# Shaping an antibody interface, swap by swap

The target is a putative restriction endonuclease domain-containing protein from Cyanophyceae.

Target sequence: MSPSDSLEDSQTKMREYIDNQVKLGWLINRKTRQVEIYRQEKPTQVLDSPTQLFGEDILPGFILNLQLVW

Starting antibody Fv, with heavy (H:) and light (L:) chains each numbered sequentially: VH: QVQLVQSGAEVKKPGASVKVSCKASGYTSTDDVSSWVRQAPGQGIEWMGWIFSLNGQTNYAQKVQGRVTMTTDRSTSTAYMDLRSLRSDDTAVYYCARLPILLGDNSVGLNIKDVWGQGTTVTVSS VL: DVVMTQSPLSLPVTLGQPASISCRSSQSLLEDEDITALNWFQQRPGQSPRRLIYKASRRDSGVPDRFSGSGSGTDFTLKISRVEAEDVGFYYCMQGIQLPLTFGGGTKVEIK

Here is the predicted structure of the unmutated complex.
């Protein structure tokens, strides 16, 4: 049984979610202050120290303020 | 295997208030986006608003702005919609639709499959 | 508000035959590049709505492949390649480009 919670494990789990049921995913790495954005049929996008994340067409008008997360 | 059970039917007079509950079971997360819609008899679907349970952020349709409050109780996995100053044209079936959020220690996922409650009939008559 | 217009309002079909429902929006539903914020919902008699199609053409989990969505910009179509008895009910398009979220007026699909 692999240890859970490594960055690689989280990336694999997030990709699995996207392949099955999740339309929009955020992997928030507090150590590097990077956010990986996962979308169906799109390459993973990496943002460096973003201040906000948006819900896009899944949750129009939603904004997550990352100031409270960092 | 998530199920949503809404509170029972209500009959109200104009000017009263109604609070509809929407309790989830089978959730693995305590957070979601809860959306509320309504469907008047013989009519289509009207969106009323949504609430994000994690931070309480809401957005309400302008038609009900000022008369509606949406809340959540995370400890009971229950969402609420409180509609005040009822009018006869508020007569409808009210549905909650909840989109579970997949929360890890460092991740948030927005699910493509929402879950719907069975509906709550609210009748407003003089 | 984005106005969503469906046609026809009533669609009687013979079992096993195709059905086609149109939806038009008052403004483009194209978000950045390839994202089209158009959804289709089914509401069977006595049931709550369920999503069939998102992003104009993608089937939601568990939706049979006889359902297909197409279109872009302001004009969209839901097709049922061979109507089955369980397909009876109302069908609604919904735009997700901006708040308030708005639905089409619905199309009643019935057998005959």
């Amino acid at each position: 049984m692999s240890p859970s919670d490594s960055l690689e494990d989280s990336q694999t789990k997030m990709r699995e979610y996207i392949d099955n049921q999740v339309k929009l995913g955020w992997l928030i790495n507090r150590k590097t202050r990077q956010v990986e954005i996962y979308r169906q049929e799109k390459p993973t996008q990496v943002l460096d120290s973003p201040t906000q994340l948006f819900g896009e067409d899944i949750l129009p008008g939603f904004i997550l303020n990352l100031q409270l997360v960092w | 295997q998530v199920q949503l059970v809404q509170s029972g039917a209500e009959v109200k007079k104009p000017g009263a208030s109604v609070k509809v509950s929407c309790k989830a079971s089978g959730y693995t997360s305590t957070d979601d986006v809860s959306s509320w819609v309504r469907q008047a008899p013989g009519q289509g679907i009207e969106w009323m608003g949504w609430i994000f349970s994690l931070n309480g952020q809401t957005n309400y349709a302008q038609k009900v702005q000022g008369r509606v409050t949406m809340t959540t109780d995370r400890s009971t996995s229950t969402a609420y919609m409180d509609l005040r100053s009822l009018r006869s044209d508020d007569t409808a079936v009210y549905y909650c639709a909840r989109l579970p959020i997949l929360l890890g220690d460092n991740s948030v996922g927005l699910n493509i499959k929402d879950v719907w409650g069975q509906g709550t009939t609210v009748t407003v008559s003089s | 508000d984005v106005v969503m217009t469906q046609s026809p309002l009533s669609l009687p079909v013979t079992l096993g035959q195709p059905a086609s429902i149109s939806c038009r929006s008052s403004q483009s539903l194209l978000e950045d590049e390839d994202i089209t914020a158009l959804n289709w919902f089914q509401q069977r008699p006595g049931q709550s709505p369920r999503r069939l199609i998102y992003k104009a053409s993608r089937r939601d989990s568990g939706v049979p492949d006889r359902f297909s969505g197409s279109g872009s910009g302001t004009d969209f179509t839901l097709k049922i390649s061979r109507v089955e008895a369980e397909d009876v009910g109302f069908y609604y398009c919904m735009q997700g480009i901006q708040l308030p979220l708005t639905f089409g007026g619905g199309t009643k699909v019935e057998i005959k």

All structures and binding outcomes here are computed predictions, not measurements.

## CDR-H3 along the target's strand

What happens if we swap H:Asn106 to Asp in CDR-H3? The mutant ranks about the same, so the starting design remains our baseline. Both residues pair their backbone with that of target Ile28 (target residues carry no prefix). Aspartate adds a salt bridge to Arg30, with no evident benefit.

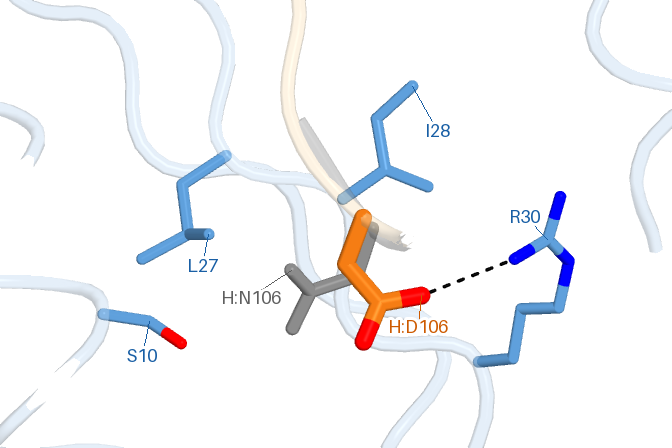
H:Asn106 to Asp near Ile28 and Arg30, with the old side chain gray, the new one orange and target residues blue. Dashes in these pictures mark polar contacts in a single prediction; the discussion ignores those that don't recur across predictions.

What about H:Ser107 to Phe together with L:Glu33 to Tyr? This pair is predicted to bind better and becomes the baseline. Phenylalanine keeps serine's contacts with Met14 and Leu27 and also reaches Tyr17 on the target's helix. In CDR-L1, where glutamate had no stable partner, tyrosine lies against Arg39 and makes a backbone hydrogen bond to Lys42. Either swap, or both, could be responsible.

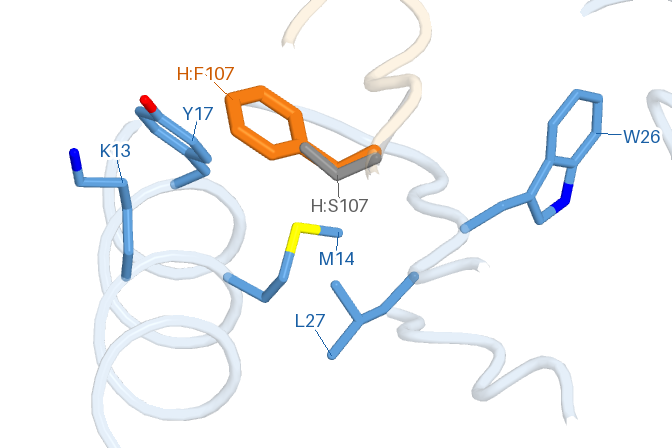
H:Ser107 to Phe beside Met14, Tyr17 and Leu27.

How does H:Gly109 to Leu fare? The modelled interaction gets stronger, and the swap is kept. Glycine only grazed Val22, Leu24 and Gly25, whereas leucine nestles against Met14, Tyr17 and Val22. It probably fills a hydrophobic gap, outweighing the contact H:Phe107 loses with Tyr17.

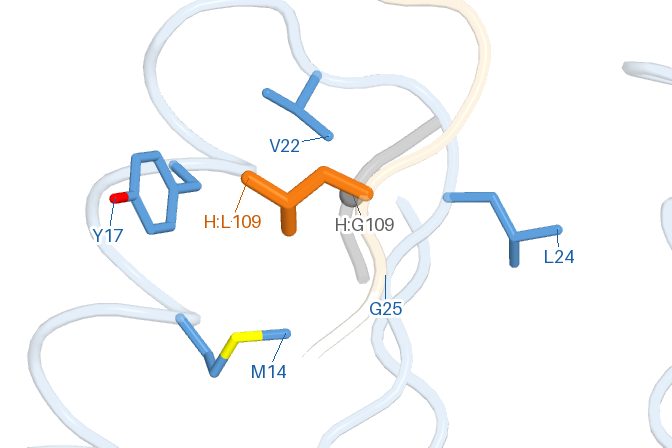
H:Gly109 to Leu among Met14, Tyr17 and Val22.

## The light chain and the target's loops

What follows from L:Gly96 to Ser in CDR-L3? The mutant ranks better and is carried forward. Glycine merely skirted Glu56, Asp57 and Pro60, while serine hydrogen-bonds to the backbone of Asp57. Its small hydroxyl may anchor this loop, although L:Leu101 eases off Pro60 and H:Asn106 loses a hydrogen bond to Arg30.

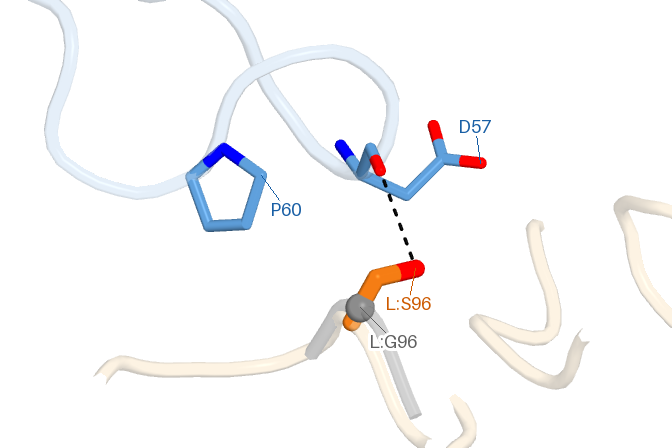
L:Gly96 to Ser next to Asp57 and Pro60.

What if H:Val108 to Ala is combined with the framework swap L:Tyr54 to Arg? The result ranks far worse, and neither swap stays. Valine paired backbones with Trp26 and rested against it; tyrosine touched Lys23 and hydrogen-bonded to Gln40. The mutant cannot be placed reliably, so its contacts are unknown. Lost hydrophobic packing and a positive charge near Lys23 are both plausible causes.

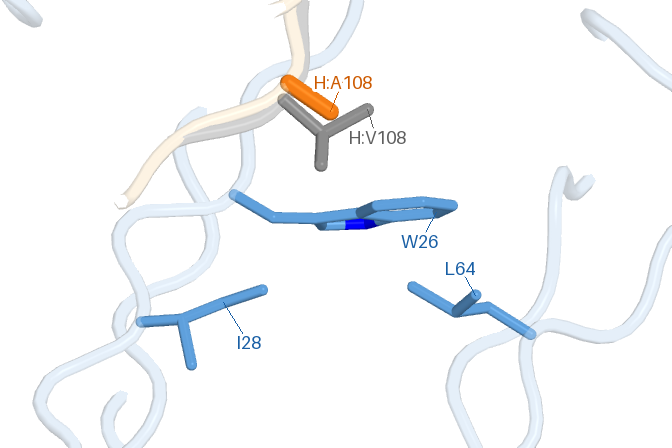
H:Val108 to Ala with Trp26, Ile28 and Leu64.

How does H:Asn106 to Asp behave alongside L:Leu101 to Glu? The pair is superior by the score, and both join the baseline. Aspartate again keeps the Ile28 backbone bond and adds a salt bridge to Arg30. In CDR-L3, glutamate presses against Pro60, which leucine was only brushing, and H:Trp50 gains a hydrogen bond to that proline's backbone. Aspartate's earlier neutral result hints that glutamate matters, but the baseline has since changed, so the credit is uncertain.

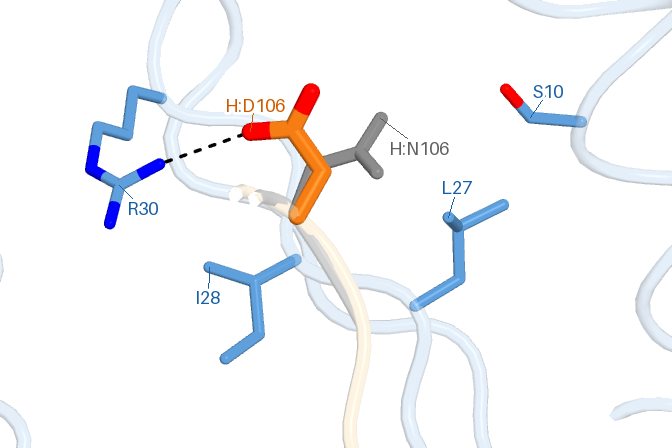
H:Asn106 to Asp with Leu27, Ile28 and Arg30.

Where do L:Ile35 to Asn and L:Tyr54 to Pro lead? Predicted binding is worse, so the baseline holds. Isoleucine in CDR-L1 leaned on Asp57, which asparagine hardly reaches. Proline gives up tyrosine's hold on Gln40 and most of its contact with Lys23, while L:Tyr33 loses hydrogen bonds to Lys42 and Gln45. Either swap could be loosening this edge.

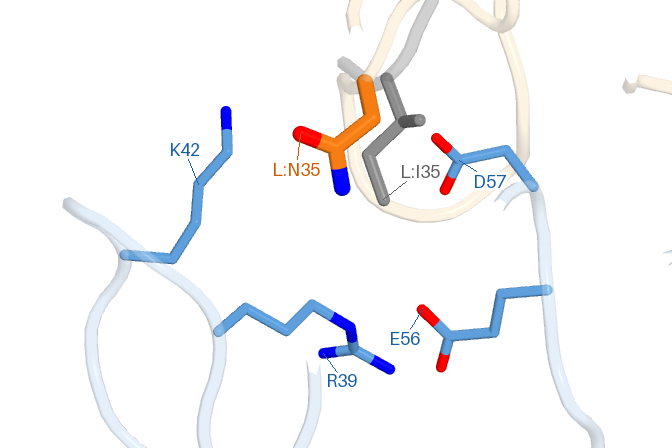
L:Ile35 to Asn near Arg39, Lys42 and Asp57.

What does L:Glu101 to Gly do on its own? It weakens the modelled interaction and is dropped. Glutamate lay against Pro60, while glycine makes no lasting contact, suggesting that a side chain reaching the proline is useful here.

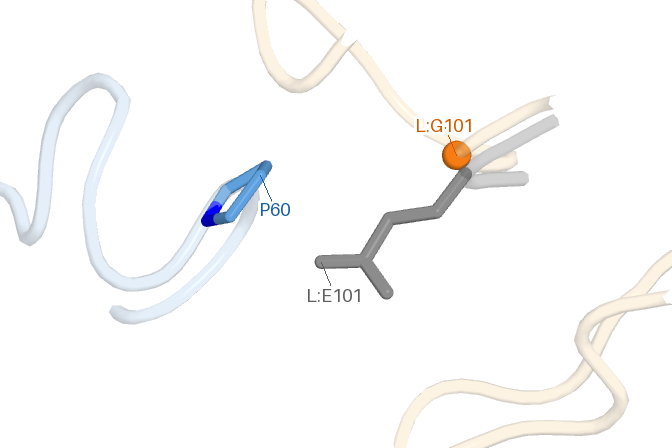
L:Glu101 to Gly beside Pro60.

## The hydrophobic face and its polar rim

How does the target take to H:Val108 to Leu with H:Leu110 to Thr? The mutant ranks worse and is set aside. Leucine at H:108 preserves valine's contacts with Trp26. At H:110, threonine keeps the backbone pairing but trades packing against Leu24, Trp26 and Phe62 for contact with Ile58 and hydrogen bonds to the Lys23 and Leu24 backbones. Those bonds may not repay the lost hydrophobic burial, though neither swap is tested alone.

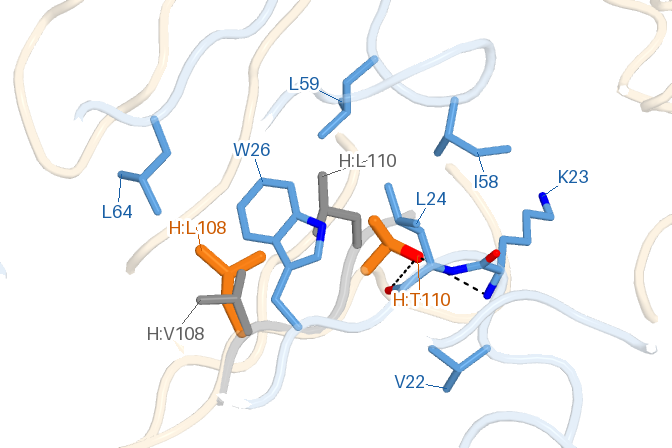
H:Val108 to Leu and H:Leu110 to Thr with Lys23, Leu24, Trp26 and Ile58.

What comes of H:Val33 to Phe in CDR-H1? It is inferior by the score, so valine stays. Both residues touch Leu59 and Phe62, but in the mutant H:Ile101 loses Phe62 while H:Gln57 gains it. The larger ring may disturb its neighbors' fit.

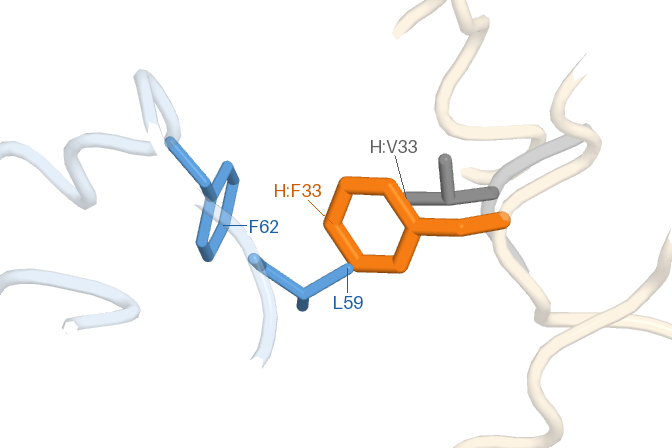
H:Val33 to Phe beside Leu59 and Phe62.

And L:Asp34 to His in CDR-L1? Predicted binding is essentially unchanged, and the baseline keeps aspartate. Either residue only skims Lys42 in these models, which may leave little to gain or lose.

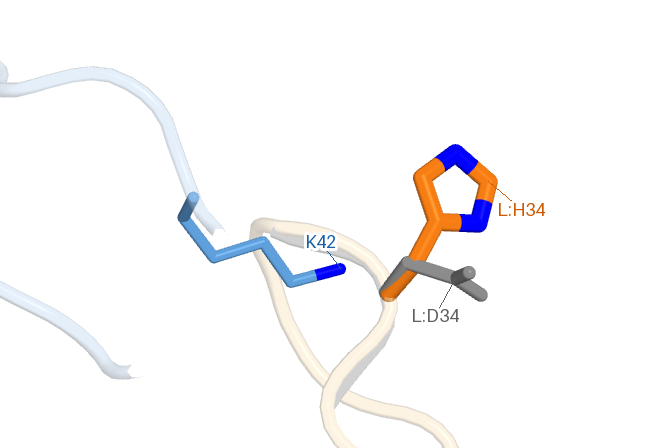
L:Asp34 to His near Lys42.

What happens with H:Ile101 to Leu plus L:Ser96 to Tyr? This mutant is predicted to bind far worse and is discarded. Isoleucine in CDR-H3 rested on Phe62, while serine bonded to Asp57's backbone and touched Pro60. No trustworthy arrangement emerges for the new complex. Tyrosine may be too bulky for serine's niche, but the leucine could also contribute.

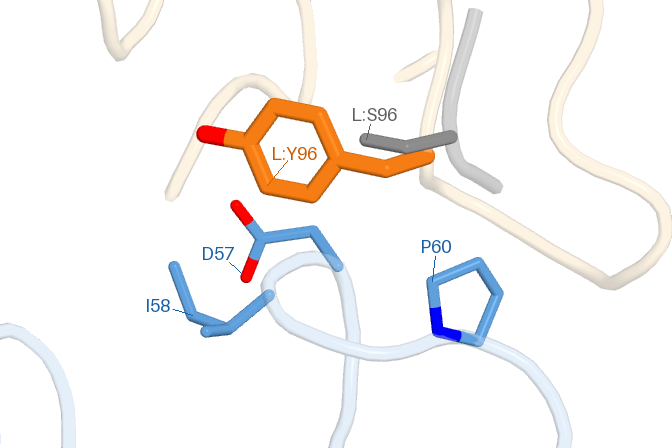
L:Ser96 to Tyr, laid onto the baseline's pose, with Asp57, Ile58 and Pro60.

How does H:Val108 to Asp turn out? The modelled interaction becomes far weaker, so valine is retained. Both the backbone pairing and the packing with Trp26 vanish, and aspartate finds no stable partner. H:Leu103 now meets Trp26, while H:Val33 and H:Trp50 lose contacts along Pro60 to Phe62. A charge is probably too costly to bury here, shifting the wider interface.

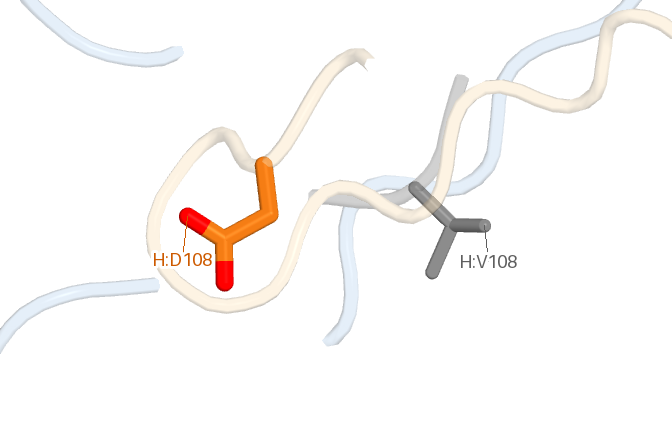
H:Val108 to Asp, with the baseline binder laid onto the mutant's pose.

What about H:Leu103 to Phe, also in CDR-H3? It ranks better and becomes the baseline. Leucine had no consistent contact, whereas phenylalanine reaches Leu64, probably extending the buried hydrophobic surface. Elsewhere, H:Phe107 regains Tyr17 and L:Asp34 forms a salt bridge with Lys42.

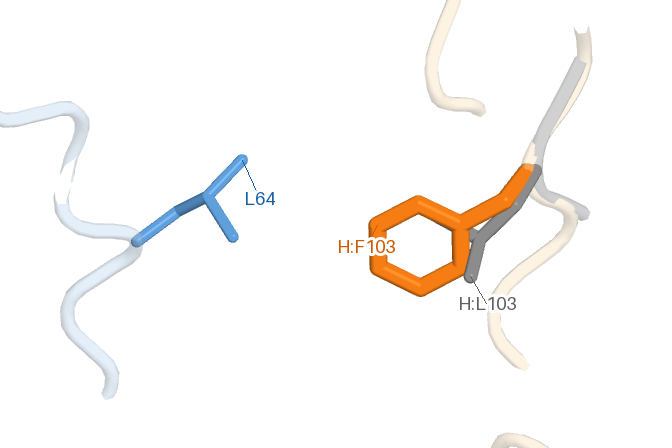
H:Leu103 to Phe next to Leu64.

How does H:Val33 to Phe fare on this baseline? Again it is predicted to bind worse and is left out. The ring keeps valine's partners, Leu59 and Phe62, but H:Ile101 once more loses Phe62, supporting the idea of crowding. The H:Phe107 contact with Tyr17 and the Lys42 salt bridge also disappear.

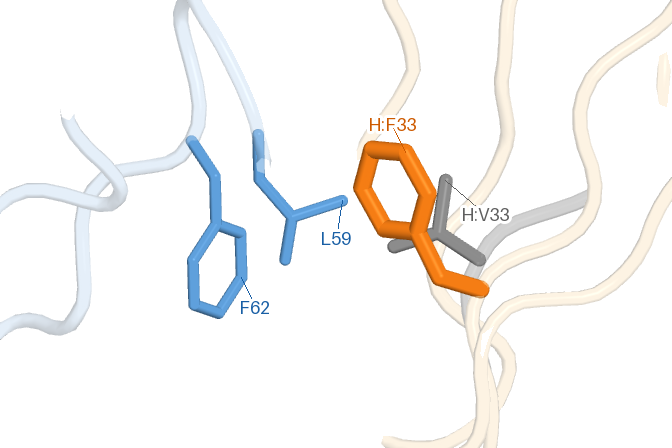
H:Val33 to Phe with Leu59 and Phe62.

What if H:Phe107 to Thr accompanies H:Asn111 to Phe? The combination ranks worse, and the baseline stands. The new ring replaces an unengaged asparagine, contacting Ile58 and Leu59 while its backbone pairs with Lys23. Threonine, however, abandons Met14 and Tyr17 and scarcely reaches Leu27, and H:Leu109 loses Val22. Losses near the helix may outweigh the gains, though the swaps cannot be separated.

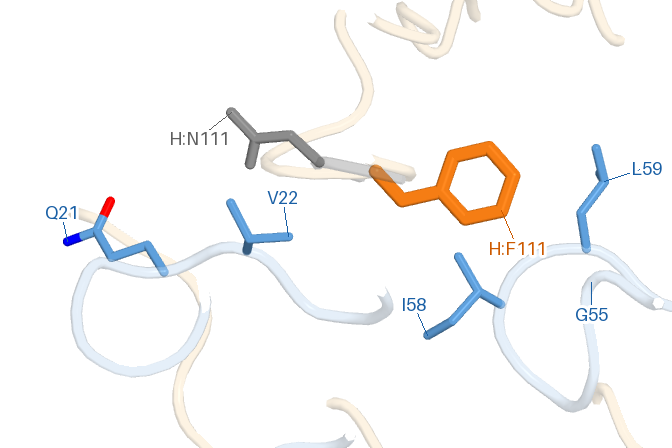
H:Asn111 to Phe near Val22, Ile58 and Leu59.

What effect does L:Ile35 to Phe have? The mutant is roughly level by the score, so isoleucine remains. The side chain's contacts move from Asp57 to Arg39 and Lys42, while L:Glu31 loses its bond to Asp57's backbone and approaches the like-charged Glu56. Gains and losses may cancel.

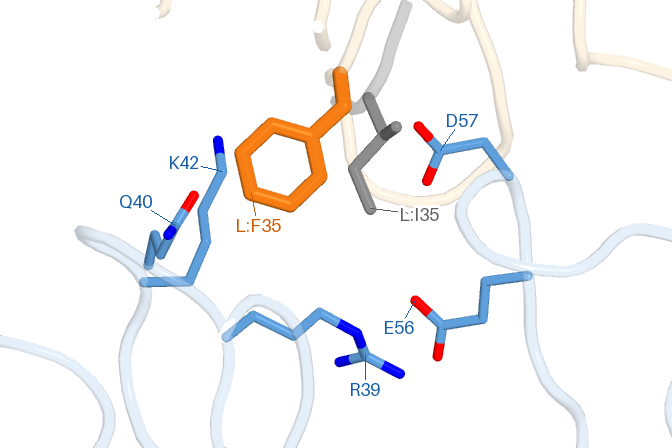
L:Ile35 to Phe among Arg39, Lys42 and Asp57.

Where does H:Val33 to Asp leave us? The modelled interaction gets weaker, and the swap is not kept. Aspartate retains valine's contact with Leu59 but loses Phe62. Its charge probably suits these nonpolar partners poorly, despite a new hydrogen bond from H:Gln57 to Gly61's backbone.

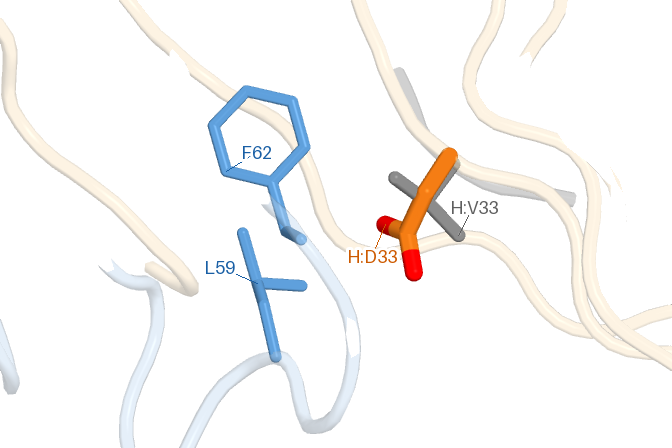
H:Val33 to Asp beside Leu59 and Phe62.

## The whole interface

The best design is the baseline reached with H:Leu103 to Phe, and it ranks far better than the start, with a confidently predicted interface. It also carries H:Asn106 to Asp, H:Ser107 to Phe, H:Gly109 to Leu, L:Glu33 to Tyr, L:Gly96 to Ser and L:Leu101 to Glu.

Its sequence: VH: QVQLVQSGAEVKKPGASVKVSCKASGYTSTDDVSSWVRQAPGQGIEWMGWIFSLNGQTNYAQKVQGRVTMTTDRSTSTAYMDLRSLRSDDTAVYYCARLPILFGDDFVLLNIKDVWGQGTTVTVSS VL: DVVMTQSPLSLPVTLGQPASISCRSSQSLLEDYDITALNWFQQRPGQSPRRLIYKASRRDSGVPDRFSGSGSGTDFTLKISRVEAEDVGFYYCMQSIQLPETFGGGTKVEIK

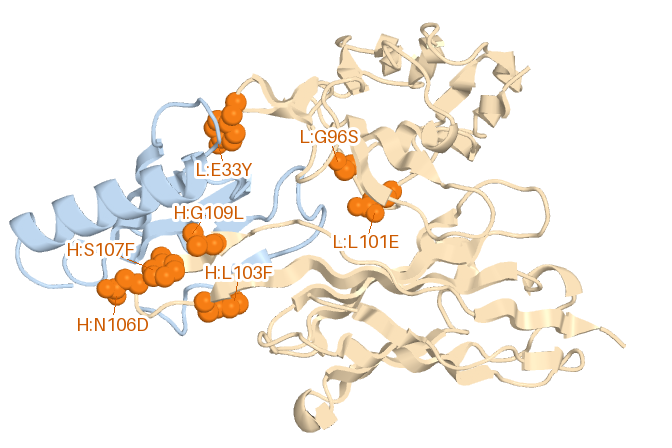
The final complex, with the target pale blue, the binder pale orange and side chains that differ from the start as orange spheres.

What does this target want from a binder? The predictions favor a CDR-H3 whose backbone at H:106, H:108 and H:110 pairs with Ile28, Trp26 and Leu24. Around that pairing they favor hydrophobic side chains: H:Phe107 and H:Leu109 toward Met14 and Tyr17, H:Val108 and H:Leu110 against Trp26, and H:Phe103 at Leu64. Compact, nonpolar H:Val33 shares Leu59 and Phe62 with H:Ile101, and the rings of H:Trp50 and H:Phe52 also meet Phe62.

On the light chain, they favor a small hydrogen-bonding residue at L:96 and a side chain at L:101 that reaches Pro60. Tyrosines at L:33 and L:54 engage the polar rim, though both positions change only in paired swaps.

The predictions discourage negative charge at H:33 or H:108, a bulky ring at H:33 and glycine at L:101. Less certainly, they also discourage bulk at L:96 and trading CDR-H3's hydrophobic packing for extra hydrogen bonds.